# Reading an antibody interface on 4-carboxymuconolactone decarboxylase

Target, 4-carboxymuconolactone decarboxylase from Pseudomonadota: MSNAKESKKKPGKAKTAKASTGAEAGKARRTEVMGEAFVERAMGSMDGFTRPLQEWLNEHAWGSTWLRDGLDLKTRSLCTCSMLAALGRSTELKGHVRGAINNGASVIEIREVLLHSAIYAGAPAASEAFRAAKEVLAELGVEMPE

Starting antibody Fv: VH: EVQLQQSGAELVKPGASVKLSCTASGFDMTDDFLHWVKQRPEQGLEWIGRILPFSGATKYDPKFQGKATITADTSSNTAYLQLSSLTSEDTAVYYCARIVESNYWGQGTTLTVSS VL: DIVLTQSQKFMSTSVGDRVSVTCKASQNVSYFFAWYQQKPGQSPKALIYSIDKRKSGVPDRFTGSGSGTDFTLTISNVQSEDLAEYFCQQELLQRYTFGGGTKLEIK

Computed backbone of the complex, before any changes:
Amino acid sequence: MSNAKESKKKPGKAKTAKASTGAEAGKARRTEVMGEAFVERAMGSMDGFTRPLQEWLNEHAWGSTWLRDGLDLKTRSLCTCSMLAALGRSTELKGHVRGAINNGASVIEIREVLLHSAIYAGAPAASEAFRAAKEVLAELGVEMPE
Amino acid sequence: EVQLQQSGAELVKPGASVKLSCTASGFDMTDDFLHWVKQRPEQGLEWIGRILPFSGATKYDPKFQGKATITADTSSNTAYLQLSSLTSEDTAVYYCARIVESNYWGQGTTLTVSS
Amino acid sequence: DIVLTQSQKFMSTSVGDRVSVTCKASQNVSYFFAWYQQKPGQSPKALIYSIDKRKSGVPDRFTGSGSGTDFTLTISNVQSEDLAEYFCQQELLQRYTFGGGTKLEIK
């Protein structure tokens, strides 16, 4: 039994005897943060080679720290943006900038997080991160600072 | 066998409130969004809002803020749309739907607001 | 708010024809764009997601295309069962809006 409670429901998130897995709860949180279209695109492109990665992501990323309530979703998204900027992962960063906006982060907050990452990741990583974020923010039509 | 079953037609008076239901059969609704959509005769589709039953998180079209309240009860596998302060503008067919990946739509519930 | 405009409210065609339904968004919606079909007396259903991806079970004759603000649903080799109303839809920032619809009549 992979569900936390097989026969007894957790408040507000109870499951039947068909126990929810960490992957199912993780996918739900992923959808809440990143949006249905994002998840549909990610899951819709799966094949036999990529399915284990998507299942792993749902279970072990989204079904782990993202389910914890010690940080609200906005703060966790901003932390994620900072880490992805530092790692130079601009494709993933674009998705999480969108997730951060979806979770209520301001353009200013995103700018400050990326700028702060430059202290530790260096100018090339920060420049790439700003370019990627600006592209997404323009797509979203959000008001940019002067 | 997988379906969304909606509650029956409603005839209500202006000023009242109504609560429409949508029950999932053959799957657990907890882990994906459930949407509510309004359709009036010769009008287009209007998105009302959606809920993620897992967290209770909702989002509404601004036109329905204050008009619509979406809830879900995961123990009964049922979502609800409550409409308040009913007027003739609320006369419509209301659909619940799971759109992404699943593409399951309920049969629709006809609401008639008439004095 | 993002407005989706389907300038043609009605279109008439014949079995075997090729027809295109257009939709214009008031701003860039990236890949957060879909097409819906509603046959007479039925609930709507999604046909196309992410601009050009067909939902499971949708015939190959339905093709989505476009980018940014301008989108097209093309139906090649129209069949009698394609009699329906077609709606475009966007979901940027998890807020959904629909176009006004295009009714396709088949003679």

The site is mainly helical. The antibody's heavy chain faces a stretch from Glu24 to Glu40, rich in glutamates and alanines, and also reaches Leu67. The light chain meets the later part of that stretch, along with Arg41, Arg98, Asn102 and Leu140.

Antibody residues carry H: or L: for the heavy or light chain, and residues without a prefix are the target's. Numbering is sequential along each chain. Each variant is built on, and compared with, the best design so far, called the current lead. Every structure and outcome here comes from computer prediction, with nothing measured in the laboratory.

## 1. L:D52E

Is the L:D52E variant predicted to bind the target worse than the current lead? No, it is about equivalent.

L:Asp52, in CDR-L2, makes no lasting contact with the target, and neither does the glutamate that replaces it. The swap keeps the negative charge and adds one methylene group, which apparently brings no partner within reach. The starting design remains the lead.

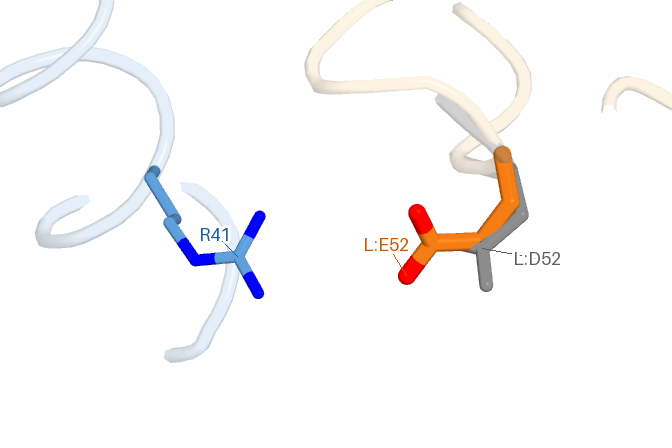
L:D52E is shown near Arg41, with the old side chain in gray, the new one in orange and the target in blue. Throughout, dashed lines are the polar contacts of just the one model drawn; the text follows the consensus of the predictions, so the two can differ.

## 2. H:F54W and L:Y31N

Is pairing H:F54W with L:Y31N favourable or unfavourable for predicted binding? Strongly unfavourable.

In the lead, H:Phe54 of CDR-H2 rests against Ala25, Ala28 and Leu67, while L:Tyr31 of CDR-L1 lies against Ala37 and Arg41. The model cannot place this variant with confidence, so its contacts are unknown. Tryptophan may be too bulky for the first patch, or asparagine too small to cover the second. Neither swap is kept.

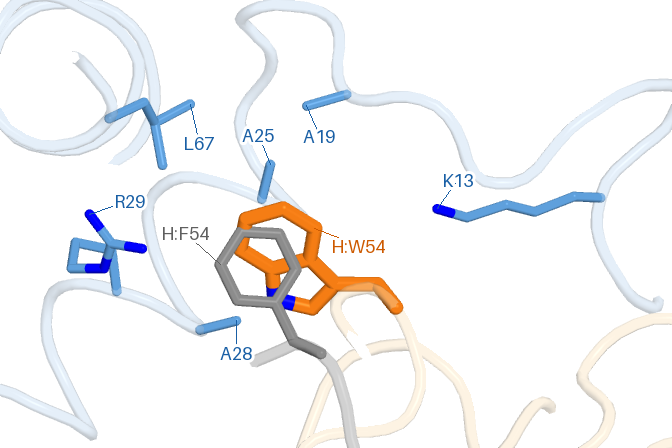
H:F54W is shown with Ala25, Ala28, Arg29 and Leu67 among the surrounding target residues.

## 3. L:Y49K

Does the L:Y49K variant gain or lose predicted affinity for the target? It loses a great deal.

L:Tyr49 is a framework residue that lies against Glu40. A lysine might seem a natural partner for that glutamate, but no reliable binding arrangement emerges. A likely inference is that the broad tyrosine ring gives support that a thin, flexible chain cannot, especially as L:Lys55 already supplies Glu40 with a positive charge. The lead keeps its tyrosine.

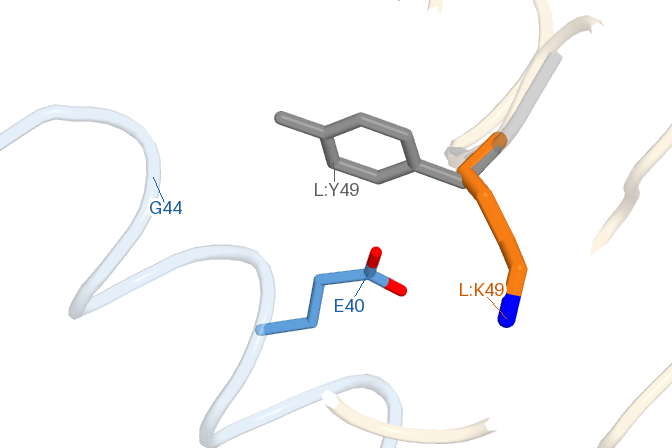
L:Y49K is shown beside Glu40 and Gly44, with the variant laid onto the earlier design's pose.

## 4. H:F54L and L:E91D

What do H:F54L and L:E91D together do to predicted binding? Nothing notable; it holds steady.

H:Leu54 still touches Ala25 but gives up the phenylalanine's contacts with Ala28 and Leu67, and neighbouring H:Ser55 loses its hydrogen bond to Glu32. In CDR-L3, L:Glu91 sits against Ala37 and near the similarly charged Glu36, whereas the shorter aspartate only grazes Ala37. Reduced repulsion may offset the lost contacts, or both swaps may simply matter little. The lead is unchanged.

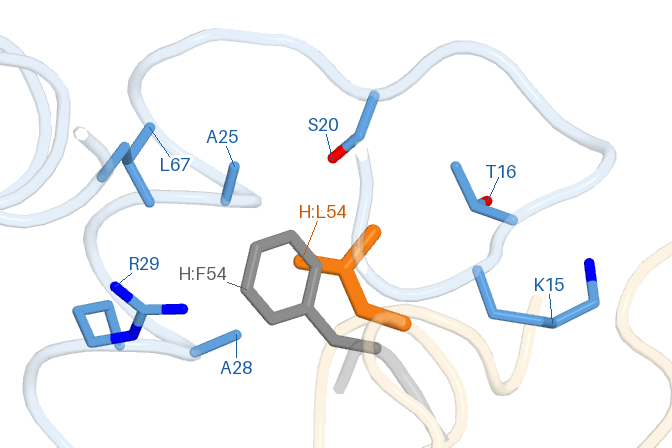
H:F54L is shown with target residues including Ala25, Ala28, Arg29 and Leu67.

## 5. H:S55D

Is the H:S55D variant expected to be a weaker binder than the current lead? No, the two come out about level.

H:Ser55, in CDR-H2, hydrogen-bonds to Glu32. Aspartate forms a salt bridge with Arg29 instead, but also sets its negative charge beside Glu32. Elsewhere, L:Glu91 gains a hydrogen bond to the backbone of Ala37. The new attractions plausibly balance the lost bond and added repulsion, and the swap is not carried forward.

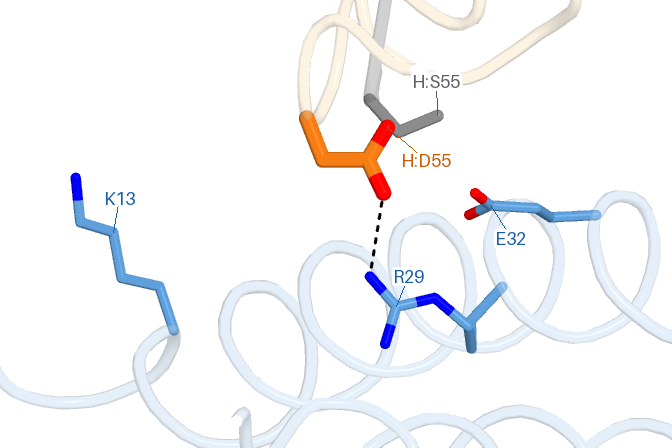
H:S55D is shown with Lys13, Arg29 and Glu32.

## 6. H:D31S and H:F54Y

Would you call H:D31S with H:F54Y favourable or unfavourable for binding? The prediction is heavily unfavourable.

H:Asp31, in CDR-H1, touches Glu24 despite their shared charge. Serine removes that charge but offers less surface, while tyrosine at H:54 brings a polar hydroxyl to the nonpolar patch of Ala25, Ala28 and Leu67. The variant's placement is too uncertain to show which matters. Both enlargements of H:Phe54 so far accompany large predicted losses, though each comes with a second swap. The lead stands.

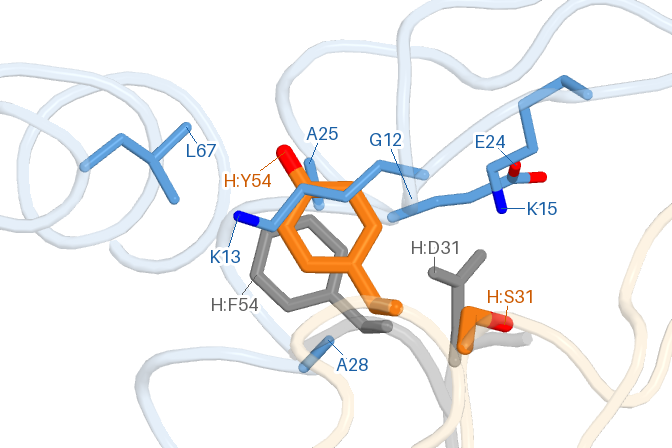
H:F54Y and H:D31S are shown near Glu24, Ala25, Ala28 and Leu67, with the variant laid onto the earlier design's pose.

## 7. H:D32N and H:F33L

Does the variant with H:D32N and H:F33L gain or lose affinity? Neither; predicted affinity is essentially unchanged.

Both positions are in CDR-H1. H:Asp32 lies near the negative Glu36, while the neutral asparagine has no persistent target contact. H:Leu33 keeps the phenylalanine's contacts with Thr31 and Glu36 but not Glu32. The antibody repositions, gaining hydrogen bonds from H:Asp31 to Ser20 and from L:Glu91 to the Ala37 backbone, and losing the one from H:Ser55 to Glu32. These changes seem to cancel, and neither swap is adopted.

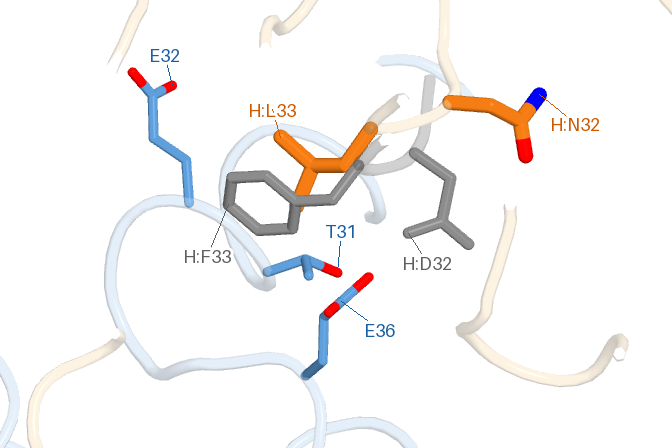
H:F33L and H:D32N are shown with Thr31, Glu32 and Glu36.

## 8. L:S30Y

What does L:S30Y do to binding? It is predicted to weaken it.

L:Ser30, in CDR-L1, only brushes Arg98 and Glu139. A larger side chain could in principle extend that contact, but with tyrosine the model finds no dependable placement. The ring may not fit here, although there are no contacts to confirm it. Serine stays.

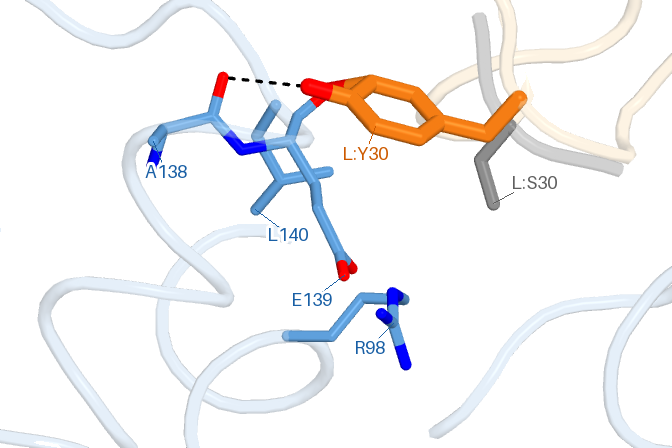
L:S30Y is shown with Arg98, Ala138, Glu139 and Leu140.

## 9. H:D32H and L:S50Q

Is the variant with H:D32H and L:S50Q predicted to bind less well than the current lead? Yes, far less well.

Histidine removes the negative charge of H:Asp32 near Glu36, and glutamine lengthens L:Ser50, a CDR-L2 residue that just reaches Arg41. Both replacements are bulkier, so crowding is possible, but the complex is too poorly defined to explain the result. The tolerated asparagine in variant 7 suggests that losing the charge at H:32 is not enough to account for it. Both swaps are dropped.

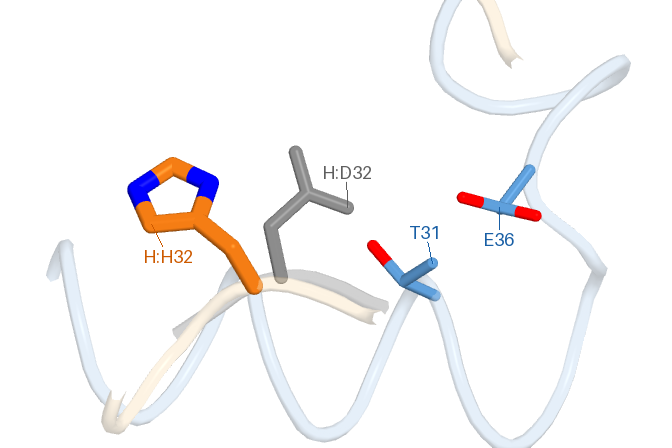
H:D32H is shown near Thr31 and Glu36, with the variant laid onto the earlier design's pose.

## 10. H:S102G and L:E91D

Is combining H:S102G with L:E91D favourable or unfavourable for predicted binding? Favourable.

Position H:102, in CDR-H3, has no regular contact with the target as either serine or glycine. L:Asp91 gives up the glutamate's contact with Ala37 and remains near the negative Glu36. The antibody shifts, and L:Gln94 loses its hydrogen bond to the Glu32 backbone.

These contacts do not explain the gain. Glycine may let the loop settle differently, but it is never tested alone, and L:E91D also appears in the neutral variant 4, so neither swap can take the credit. Both are carried forward in the new lead.

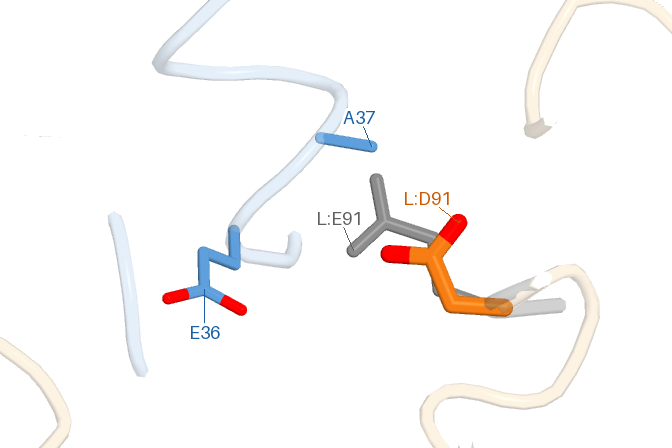
L:E91D is shown beside Glu36 and Ala37.

## 11. H:S55H

Does the H:S55H variant gain or lose affinity for the target? It loses affinity in the prediction.

Histidine trades the serine's hydrogen bond to Glu32 for one to Arg29. The antibody moves, and H:Asp31 no longer has its charge near Glu24, yet that relief does not make up the difference. Aspartate also turns to Arg29 in variant 5, without a predicted loss. Perhaps its salt bridge repays the missing Glu32 bond in a way the bulkier, largely neutral histidine cannot. The lead keeps H:Ser55.

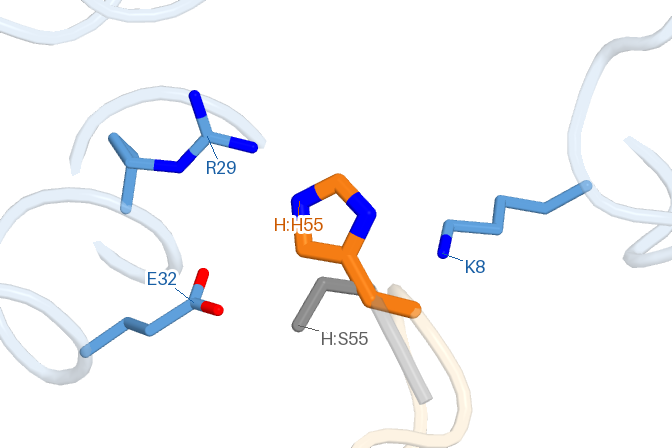
H:S55H is shown with Lys8, Arg29 and Glu32.

## 12. H:D31Y

What does H:D31Y do to predicted binding? It strengthens it.

In the current lead, H:Asp31 touches Glu24 and Ala28, with its charge opposing that of Glu24. Tyrosine removes the repulsion and spreads across Glu24, Ala25 and Ala28. As the antibody adjusts, H:Phe33 picks up contact with Glu32, H:Phe54 leaves Ala28, and H:Asp32 and L:Asp91 are no longer close to Glu36.

A neutral ring plausibly suits this surface, where small alanines leave the helix open to a flat side chain. Serine also removes the charge in variant 6, but lacks the ring and comes with another swap. H:D31Y joins the lead.

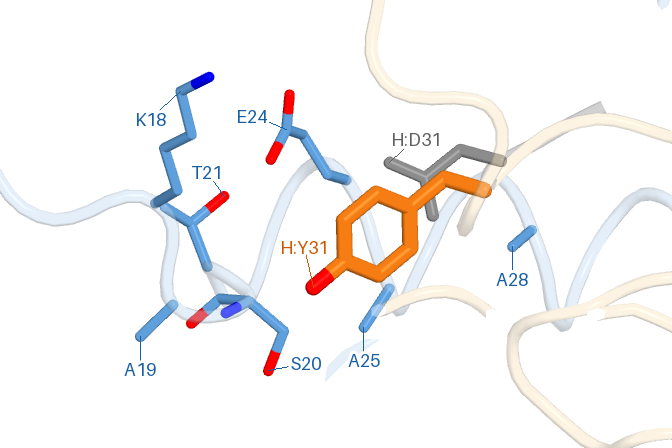
H:D31Y is shown with target residues including Ser20, Glu24, Ala25 and Ala28.

## 13. L:S30P and L:Y49E

Is the variant with L:S30P and L:Y49E a poorer predicted binder than the current lead? Yes, by a wide margin.

In this lead, L:Ser30 touches Glu139 and hydrogen-bonds to it. Proline keeps the contact but has no hydroxyl for the bond. L:Glu49 replaces the tyrosine's close fit against Glu40 with a repelling charge. The complex rearranges, with L:Tyr31 gaining a hydrogen bond to Arg98 and L:Gln94 losing one to Asn102. Variant 3 makes the loss of L:Tyr49 a likely contributor, but proline may add to the cost. Neither swap is retained.

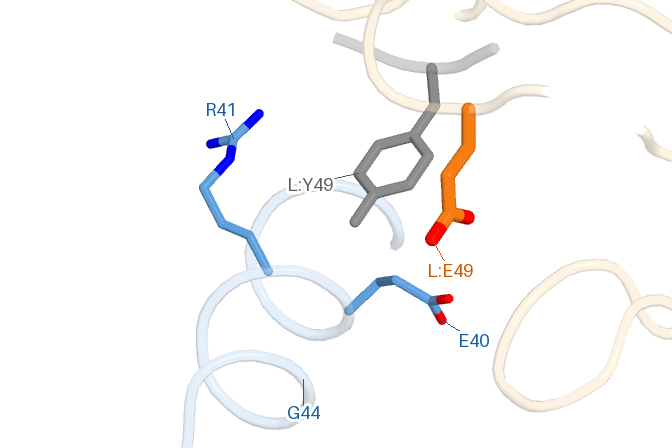
L:Y49E is shown with Glu40, Arg41 and Gly44.

## 14. H:F33Y and L:Y49N

Are H:F33Y and L:Y49N together favourable or unfavourable for binding? They are computed to be very unfavourable.

H:Tyr33 keeps the phenylalanine's contacts with Thr31 and Glu36 but loses Glu32. L:Asn49 hydrogen-bonds to Glu40 instead of lying against it. The antibody shifts, and H:Phe54 regains Ala28.

Positive, negative and neutral polar replacements for L:Tyr49 all now appear in variants with large predicted losses. That points to the missing ring as a common cause, though only lysine is tested alone and H:F33Y may contribute here. The lead is unchanged.

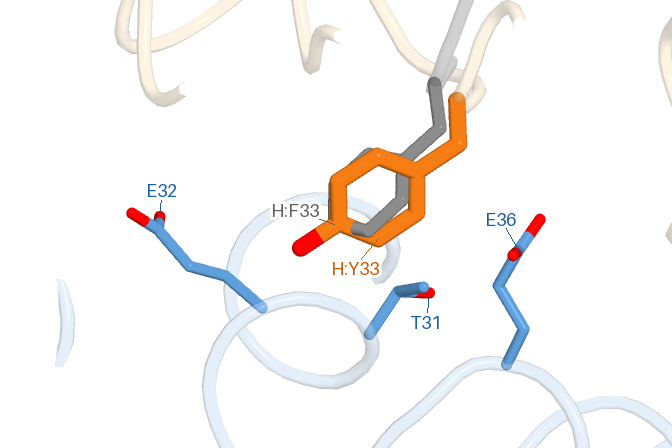
H:F33Y is shown with Thr31, Glu32 and Glu36.

## 15. L:K55Y

Does the L:K55Y variant gain or lose predicted affinity? It loses affinity.

L:Lys55, in CDR-L2, forms a salt bridge with Glu40. Tyrosine touches the same glutamate and hydrogen-bonds to it, but offers no countercharge. H:Val100 also loses its contact with Glu40, and a new salt bridge between H:Arg50 and Glu36 does not make up for these changes. Glu40 appears to need a positive partner at this position, so lysine stays.

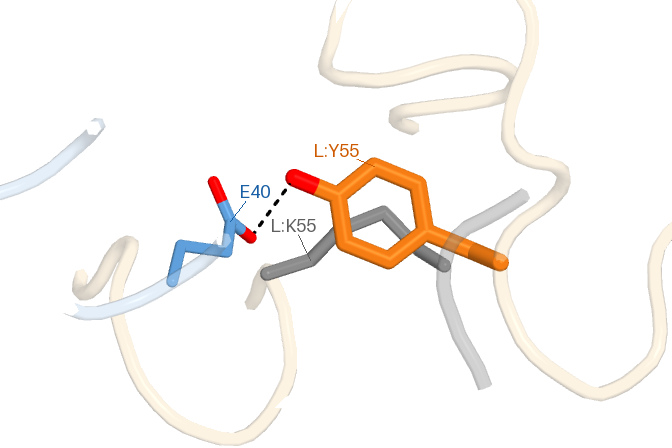
L:K55Y is shown beside Glu40.

## The resulting design

The best design is variant 12: VH: EVQLQQSGAELVKPGASVKLSCTASGFDMTYDFLHWVKQRPEQGLEWIGRILPFSGATKYDPKFQGKATITADTSSNTAYLQLSSLTSEDTAVYYCARIVEGNYWGQGTTLTVSS VL: DIVLTQSQKFMSTSVGDRVSVTCKASQNVSYFFAWYQQKPGQSPKALIYSIDKRKSGVPDRFTGSGSGTDFTLTISNVQSEDLAEYFCQQDLLQRYTFGGGTKLEIK

It carries H:D31Y, H:S102G and L:E91D. It is predicted to bind far better than the starting antibody, and its modelled interface is moderately confident.

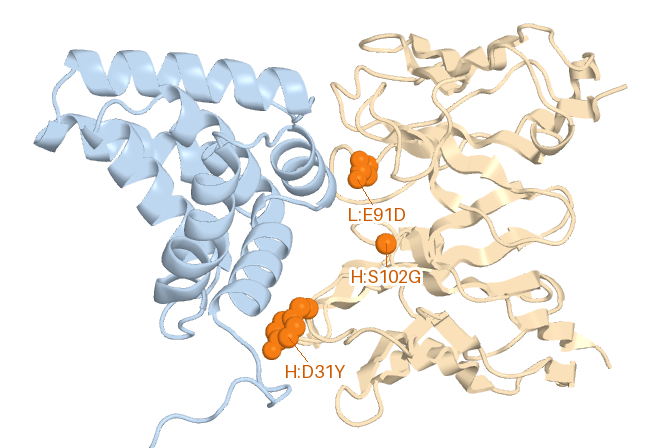
The whole final complex is shown with the target in pale blue, the antibody in pale orange and the side chains that differ from the start as orange spheres.

## What this target wants from a binder

The predictions favour neutral rings against the target's main helical stretch. The clearest cases are H:Tyr31 over Glu24, Ala25 and Ala28, and L:Tyr49 against Glu40. H:Phe33 covers Thr31, Glu32 and Glu36, and H:Phe54 meets Ala25 and Leu67. Leucine is tolerated at either phenylalanine position in paired swaps.

They also favour keeping polar partners for the glutamates, notably positive L:Lys55 for Glu40 and small H:Ser55 for Glu32. L:Ser30 bonds to Glu139 and is best left small. H:Gly102 and L:Asp91 are supported only as a pair.

Other contacts in the final model are never varied, so their importance is untested. H:His35 and L:Tyr96 bond to Glu36, H:Glu101 pairs with Lys27, and L:Gln94 bonds to Asn102. Nonpolar contact comes from H:Leu52, H:Val100, L:Phe32 and, at Leu140, L:Leu92 and L:Leu93.

The predictions argue against replacing L:Tyr49 with a charged or small polar residue, removing the charge at L:55, and adding bulk at L:30 or H:55. Larger rings at H:54 are suspect on weaker evidence. Throughout, a new hydrogen bond or salt bridge needs to be weighed against the contact it displaces.